Substitutions in a minibinder against a DUF1902 domain-containing protein

The target is a DUF1902 domain-containing protein from Hyphomicrobiales.

Target sequence: MDTITISAVAFEEEGVWVVQGIEYDICTHAKDPASVPTAFMRAIAENACITQHLGREPLQGIKPAPARFKALFDEAVTQVKPVRDGLGLPHLPIAAMDIRLAEHA

Starting minibinder: MSEEEEEKLVEKYMKERKKPLKEIMKEYKKKGSKDEMYEALKKAFPELAKKFIKEEPEDFFLSIGFLDDDTIIVLIYDKDLNLLAADLVKVD

Structure prediction before any mutation:
Amino acid sequence: MDTITISAVAFEEEGVWVVQGIEYDICTHAKDPASVPTAFMRAIAENACITQHLGREPLQGIKPAPARFKALFDEAVTQVKPVRDGLGLPHLPIAAMDIRLAEHA
Amino acid sequence: MSEEEEEKLVEKYMKERKKPLKEIMKEYKKKGSKDEMYEALKKAFPELAKKFIKEEPEDFFLSIGFLDDDTIIVLIYDKDLNLLAADLVKVD
């Protein structure tokens, strides 16, 4: 399986941090900005596991995010350190991870 | 939870799909708010919702993934990120 890039943008809405994948339309939430990387990577791992259970390559067929989220990601300037430890991830050949916090306008 | 345990849980909840889940996923995608997610949880997983209705909303994590064949992957986690529920929902 070729290497993959995993990006996400997170934004706060009514006291909850919504976390939206970019290359993969996977949406989750976190209670605070510090929890964003863990929440997103767990969601990635489970979606990879489920797609494999369906007879696909990991994450194969998950659609890209709607364009408005890509725009939000591109404008976001605050990066959050990715977390790879202790998540029990399926083996995923991740070449790059870029998780950003967007400001609420 | 191990990958093997997670797969078994997914298989279990695939048999327990509910029609309201499609409506819940459309609302969650539109708004993405925590309150909408808990309303979605109550409709899709009534037994799990009873356990979590009394909890603070930040004690749940909801994940929604969108496949190219209009299948939605729904995952619900507890506060410790243990998988509580998983479902595959066809939109059409």

All structures here are computed, and every change in binding is a prediction rather than a measurement.

The first mutant carries D68->T, which is expected to reduce affinity relative to the starting design. D68 sits in the loop after the binder's first strand, where it forms a salt bridge with target R56 and a backbone hydrogen bond with target G61. Threonine has no charge to offer the arginine, which may account for the setback, but the mutant cannot be placed reliably on the target, so its contacts are unknown. The starting design remains the incumbent, the best so far and the parent of the next mutant.

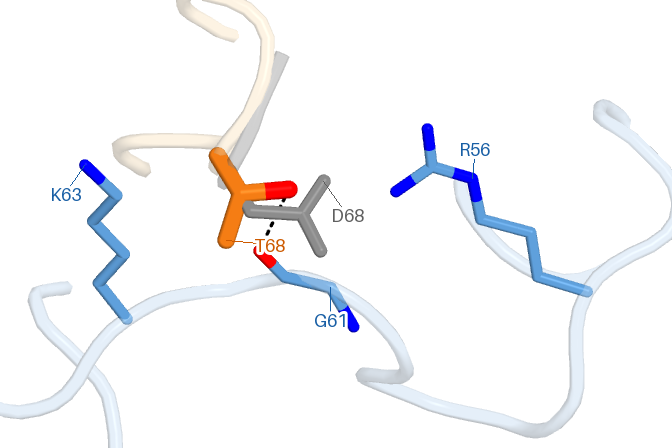
D68->T near target R56, G61 and K63, with the old side chain in gray, the new one in orange and target residues in blue. Only one of the repeated predictions is pictured each time, with dashes for its possible hydrogen bonds; the discussion ignores those that don't recur across predictions.

At the same position, D68->S is predicted to weaken binding, and again the model finds no dependable arrangement of the complex. Serine lacks threonine's branch, so crowding is an unlikely common cause. Both substitutions remove the carboxylate, which suggests that the charge facing target R56 matters. Aspartate stays.

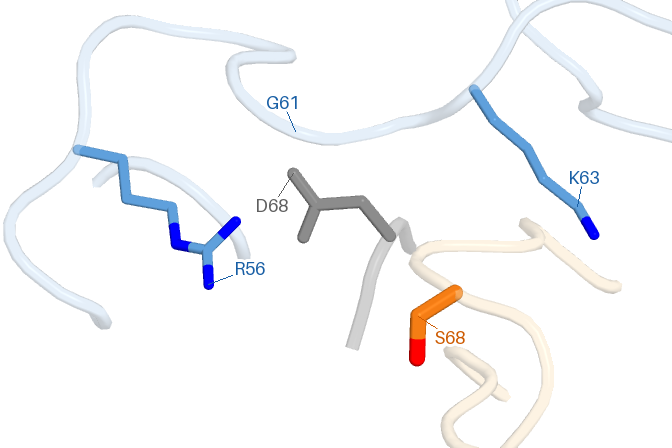
D68->S beside target R56, G61 and K63.

S63->A leaves predicted affinity about where it was. This first-strand residue rests against target T28 as either serine or alanine. The binder shifts, bringing its F45 against target C27 and its L81 against target R42, but with no net benefit. The hydroxyl appears dispensable in the starting design, which remains the incumbent.

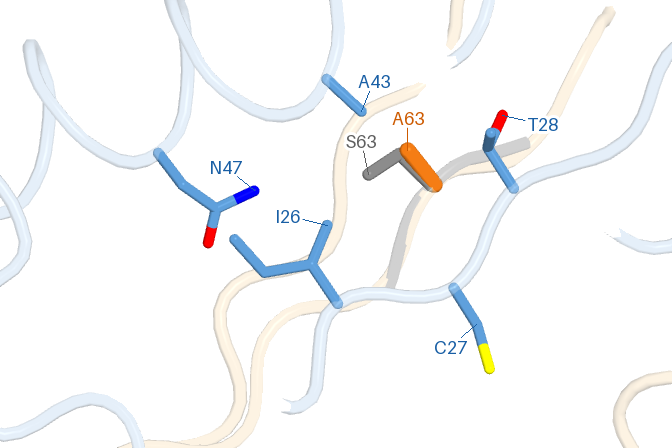
S63->A with target I26, C27, T28, A43 and N47.

Binding is predicted to weaken with F66->L. Further along the same strand, F66 makes backbone hydrogen bonds with target D25 and K63 and lies against D25. Leucine could in principle make the same backbone bonds, yet the mutant has no trustworthy docked structure. Perhaps the broad phenyl ring helps seat the strand in a way that a smaller aliphatic group cannot. The substitution is dropped.

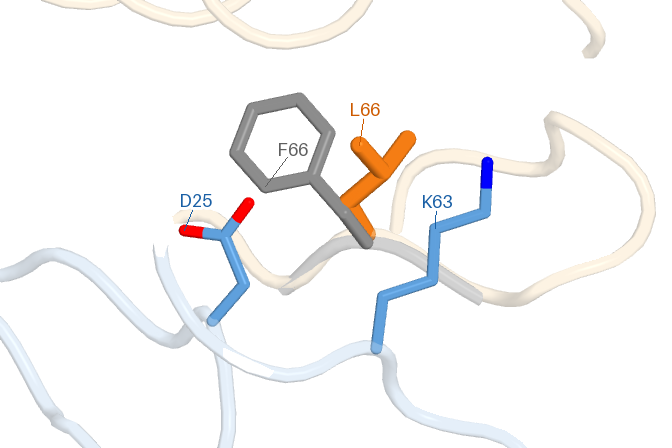
F66->L beside target D25 and K63.

The next mutant, I73->L, is expected to have reduced affinity. I73 projects from the binder's second strand toward N47 and I50 on a target helix. With leucine, the binder's placement becomes too uncertain to read contacts from. The two side chains are the same size, so shape is the likely issue: isoleucine branches at the beta carbon, which suits a strand and keeps its bulk near the backbone. I73 is retained.

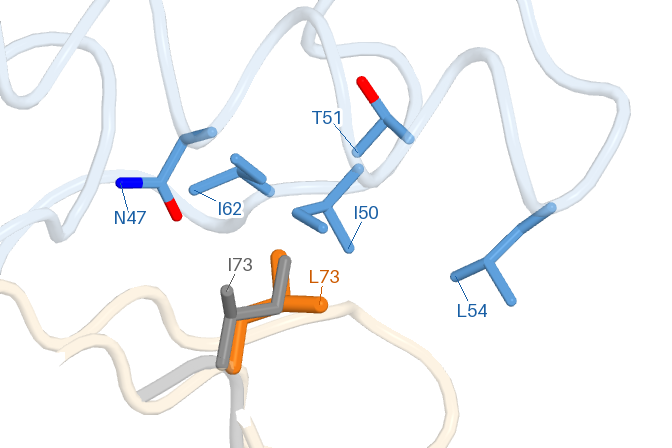
I73->L with target N47, I50, T51, L54 and I62.

With I64->M, affinity is expected to be greatly enhanced. Position 64, in the first strand, makes backbone hydrogen bonding with target C27 both before and after. The binder settles into a shifted position, however, and its S63 gains a hydrogen bond to the backbone of C27. Flexible, unbranched methionine may let the strand sit more snugly against the target's strand, although no new contact of the methionine itself explains a gain this large. This mutant becomes the incumbent.

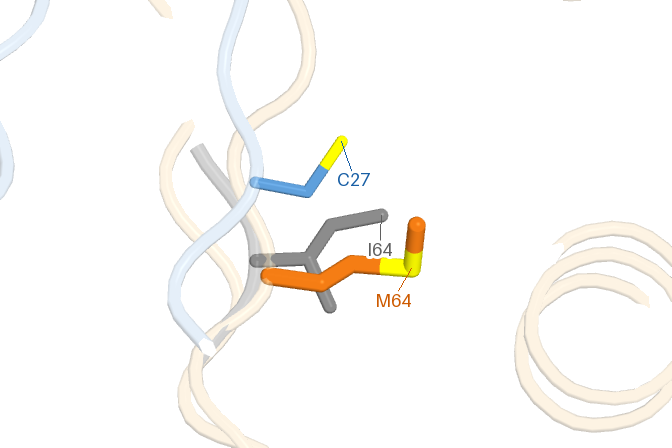
I64->M next to target C27.

On that background, P46->V is predicted to strengthen binding substantially. The proline, in the binder's second helix, has no consistent contact with the target, whereas valine meets target E13. The binder moves again: its Y38 now hydrogen-bonds to target D25 and lies against D25 and P66, while its L81 leaves target A39. Valine restores the backbone NH that proline lacks, so a plausible reading is that a more regular helix fits this face of the target better. The new incumbent carries both M64 and V46.

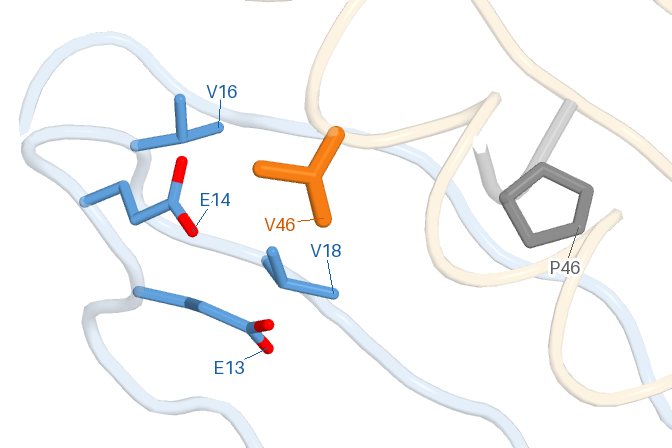
P46->V with target E13, E14, V16 and V18, the old binder laid onto the new pose.

F66->P is expected to reduce affinity sharply. No reliable complex emerges, so the explanation has to come from chemistry. F66 pairs through its backbone with target D25 and K63, and proline cannot donate a backbone hydrogen bond and fits poorly in a paired strand. Like leucine, it also gives up the phenyl ring. The incumbent stands.

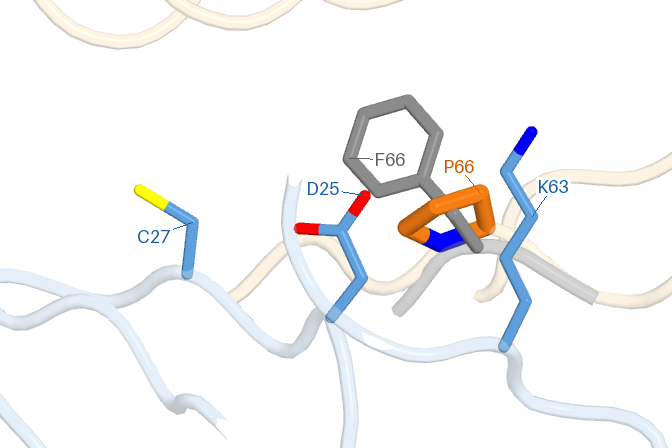
F66->P near target D25, C27 and K63.

K50->H makes little difference to predicted binding. From the second helix, K50 touches target E14 and V16 and forms a salt bridge with E14. Histidine keeps only the V16 contact. Meanwhile binder V46 reaches target V16, binder L67 reaches target R56, and binder E47 no longer sits near the like charge of E14. These changes may offset the lost salt bridge, and the mutant is not carried forward.

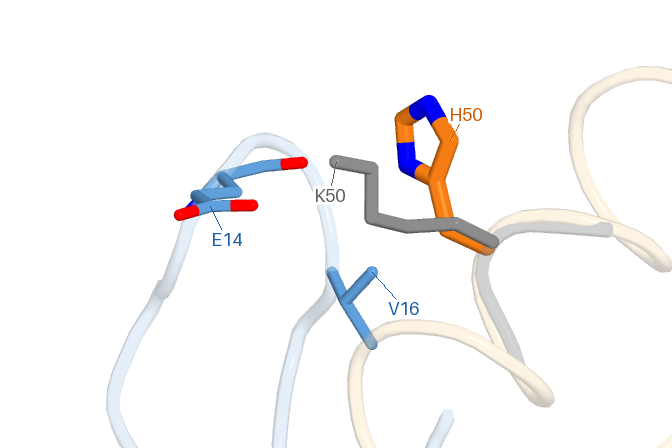
K50->H beside target E14 and V16.

Predicted affinity is also essentially unchanged by L81->F. This loop leucine lies against target T38 and R42, with a backbone hydrogen bond to R42. Phenylalanine covers both and extends to target A39, but the hydrogen bond is gone. There seems to be room for a larger hydrophobic group against this helix, without any reward for filling it. Leucine stays.

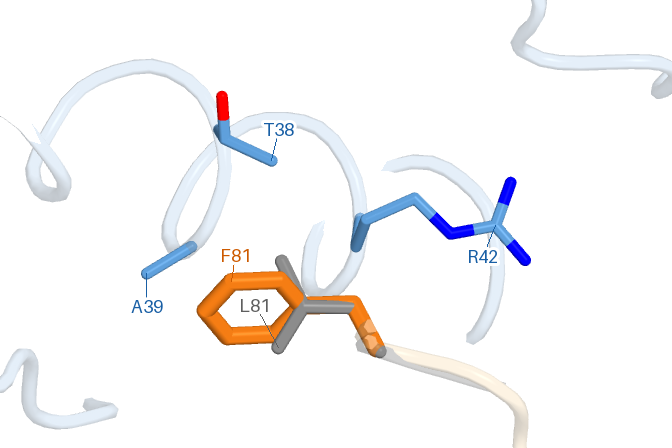
L81->F with target T38, A39 and R42.

The F66->H mutant is predicted to bind much more weakly. Locally it looks sound: histidine keeps the backbone bonds to target D25 and K63, adds a hydrogen bond to D25 and rests against both residues. Elsewhere, binder L67 gains target R56 and binder D69 forms a salt bridge with target K63, but binder K42 loses target F69 and binder F45 loses target V18. The contacts do not readily explain so large a drop. Taken with leucine and proline, the result suggests that a large, nonpolar ring is needed here and that extra polar bonding is no substitute. F66 is kept.

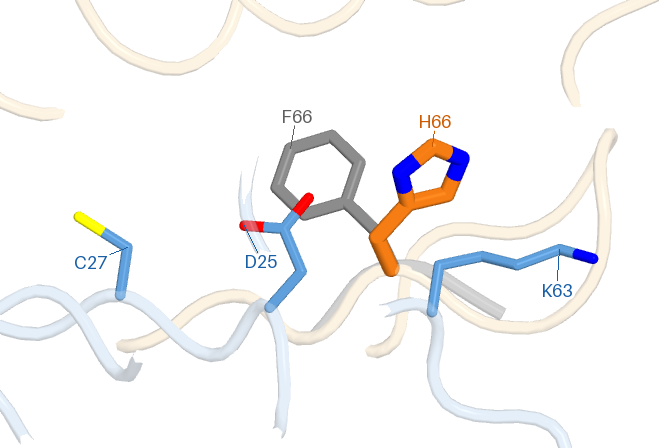
F66->H near target D25, C27 and K63.

L67->V has no clear effect on expected affinity. At the end of the first strand, either side chain meets G61 and I62 in a target loop. The surroundings rearrange: binder D69 trades its salt bridge from target R56 to K63, binder F66 loses its backbone bond to K63, and binder Y77 gains a hydrogen bond to the backbone of target R42. The exchanges apparently balance, and the incumbent is unchanged.

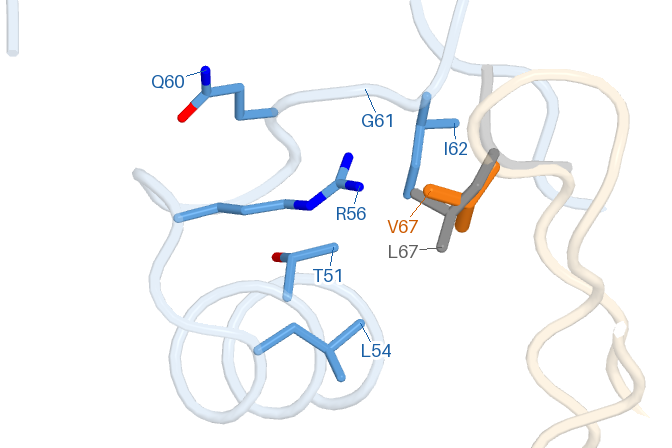
L67->V with target R56, Q60, G61 and I62 among the surrounding residues.

Reversing a charge with E58->K neither strengthens nor weakens predicted binding appreciably. The loop glutamate touches target K31, and the lysine has no steady partner. An acid beside a lysine might look valuable, but this contact is not a salt bridge in the model and seems to contribute little. E58 remains.

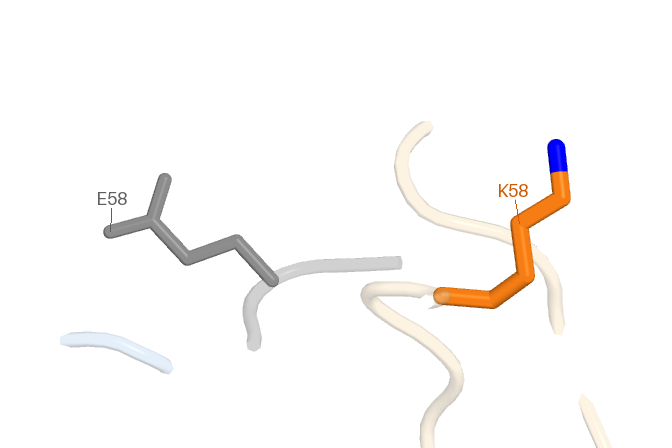
E58->K with the old binder laid onto the new pose and no target residue close enough to be drawn.

F60->D is expected to lower affinity. Both residues only graze target H29 from the loop before the first strand, so the cause is probably indirect. Along that strand, binder F61 loses target K31, binder F66 loses its backbone bond to target K63, and binder L67 gives up target I62 while gaining R56. A new salt bridge from binder D69 to K63 does not make up the difference. F60 may support the binder's own structure in a way that a small, charged residue cannot, and it is retained.

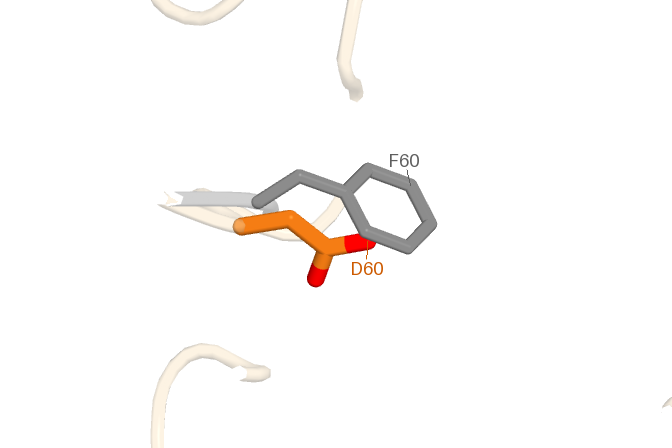
F60->D, with no target residue near enough to be shown.

For Y38->E, the prediction is roughly unaltered binding. The tyrosine, in the second helix, hydrogen-bonds to target D25 and lies against D25 and P66, while glutamate merely brushes target K63 and P66. Binder E39 gains contact with target R68, binder F45 loses target V18, and binder K34 comes near the like charge of K63. So the tyrosine contacts that appeared with V46 look dispensable and are unlikely to explain that earlier gain by themselves. The incumbent holds.

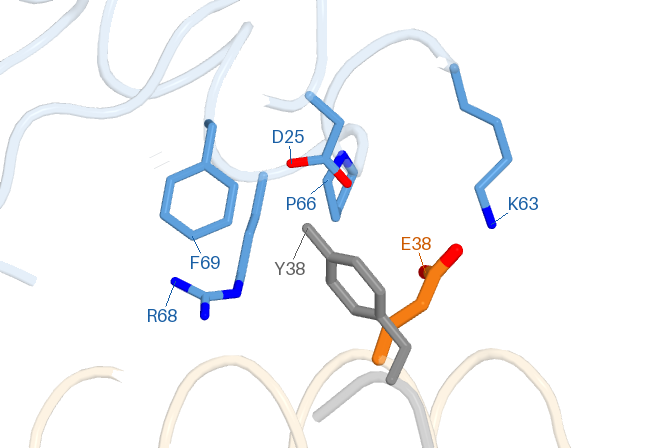
Y38->E with target D25, K63, P66, R68 and F69.

Weaker binding is predicted for L83->I. The loop leucine rests against target E46, and isoleucine reaches both E46 and I50. Other contacts appear too, including a salt bridge from binder E58 to target K31 and a hydrogen bond from binder S63 to target N47. But binder F61 leaves target H29 and A30 for R42, and binder F45 loses target V18. The altered branching may nudge the binder so that its aromatic residues fit the target's sheet less well. The substitution is set aside.

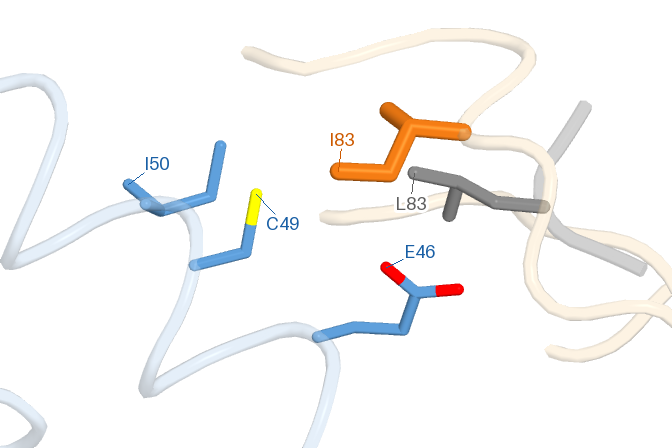
L83->I beside target E46, C49 and I50.

I73->T is expected to leave affinity much the same. Threonine preserves the contact with target I50 and adds a hydrogen bond to target N47. Binder L75 and L81 pick up target I50 and A39 respectively, while binder F45, K50 and L67 lose some of their packing. Threonine shares isoleucine's beta branch and leucine does not, which fits the idea that shape matters more than hydrophobicity here, though leucine was tried in the starting design. With no gain, I73 stays.

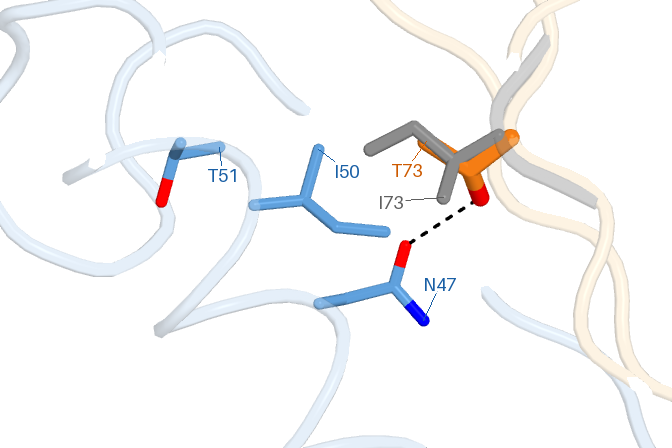
I73->T with target N47, I50 and T51.

No appreciable change in predicted binding follows L88->I. In the incumbent this third-strand leucine only skims target I50 and L54, and isoleucine makes no lasting contact. Some distant contacts are exchanged, with binder D69 again switching from target R56 to K63. The position seems too peripheral for so small a change to matter, and leucine is kept.

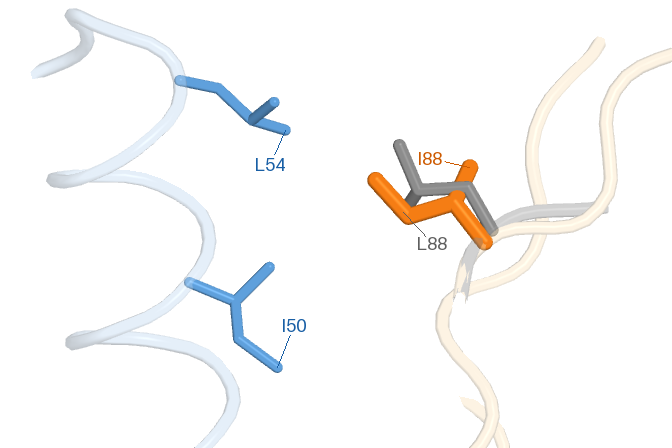
L88->I near target I50 and L54.

F45->L is predicted to weaken binding severely. From the second helix, the phenyl ring spreads over target V18, C27, T28 and H29, whereas leucine reaches only C27. Leucine is still hydrophobic, so the loss most likely reflects how well a broad, flat ring covers this patch of the target's sheet. The mutant is rejected.

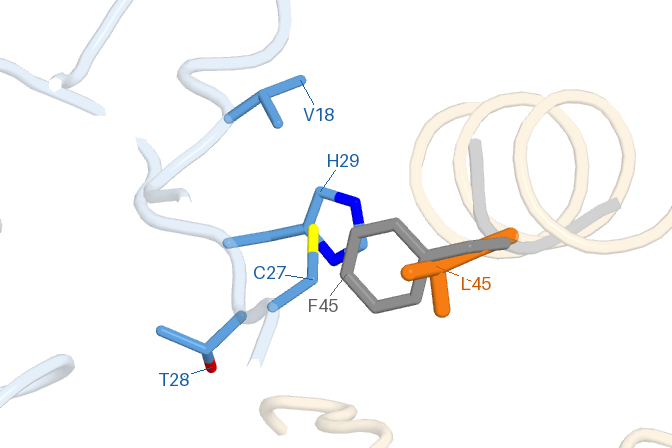
F45->L with target V18, C27, T28 and H29.

The best design overall is the incumbent carrying I64->M and P46->V. It is predicted to bind far more strongly than the starting design, and its interface is modelled with confidence.

Final minibinder: MSEEEEEKLVEKYMKERKKPLKEIMKEYKKKGSKDEMYEALKKAFVELAKKFIKEEPEDFFLSMGFLDDDTIIVLIYDKDLNLLAADLVKVD

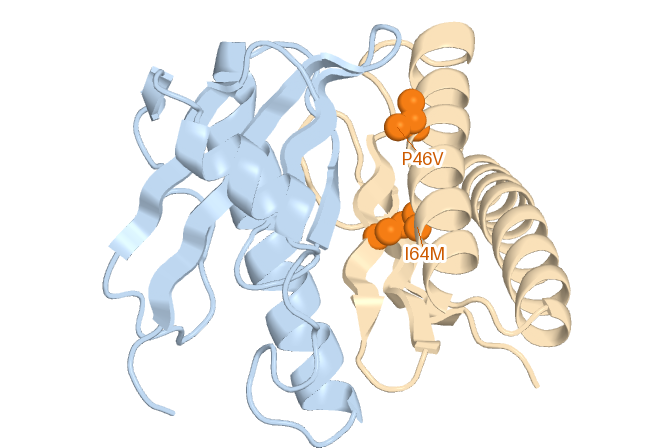
The final complex, with the target in pale blue, the binder in pale orange and side chains that differ from the start as orange spheres.

The predictions favor a binder whose first strand, around positions 62 to 66, pairs through its backbone with the target from H29 to D25, then continues along target K63 and G61. Within that strand they prefer methionine to isoleucine at 64 and phenylalanine at 66, and just beyond it an aspartate at 68 facing target R56. The second helix should lay a large aromatic ring, F45, over target V18 and C27 to H29, with valine rather than proline at 46 near target E13. Against the target's helix, a beta-branched residue suits binder position 73 and leucine suits 83. Binder F60 is worth preserving even though it hardly meets the target.

Binder positions 38, 50, 58, 63, 67, 81 and 88 accept the substitutions tried with little predicted effect. The changes to avoid are shrinking the ring at 45, putting leucine, proline or histidine at 66, neutralizing 68, placing an acid at 60, and moving the side-chain branch at 73 or 83. In these models, added contacts alone are a poor guide, and keeping the strand paired and the aromatic rings well seated appears to count for more.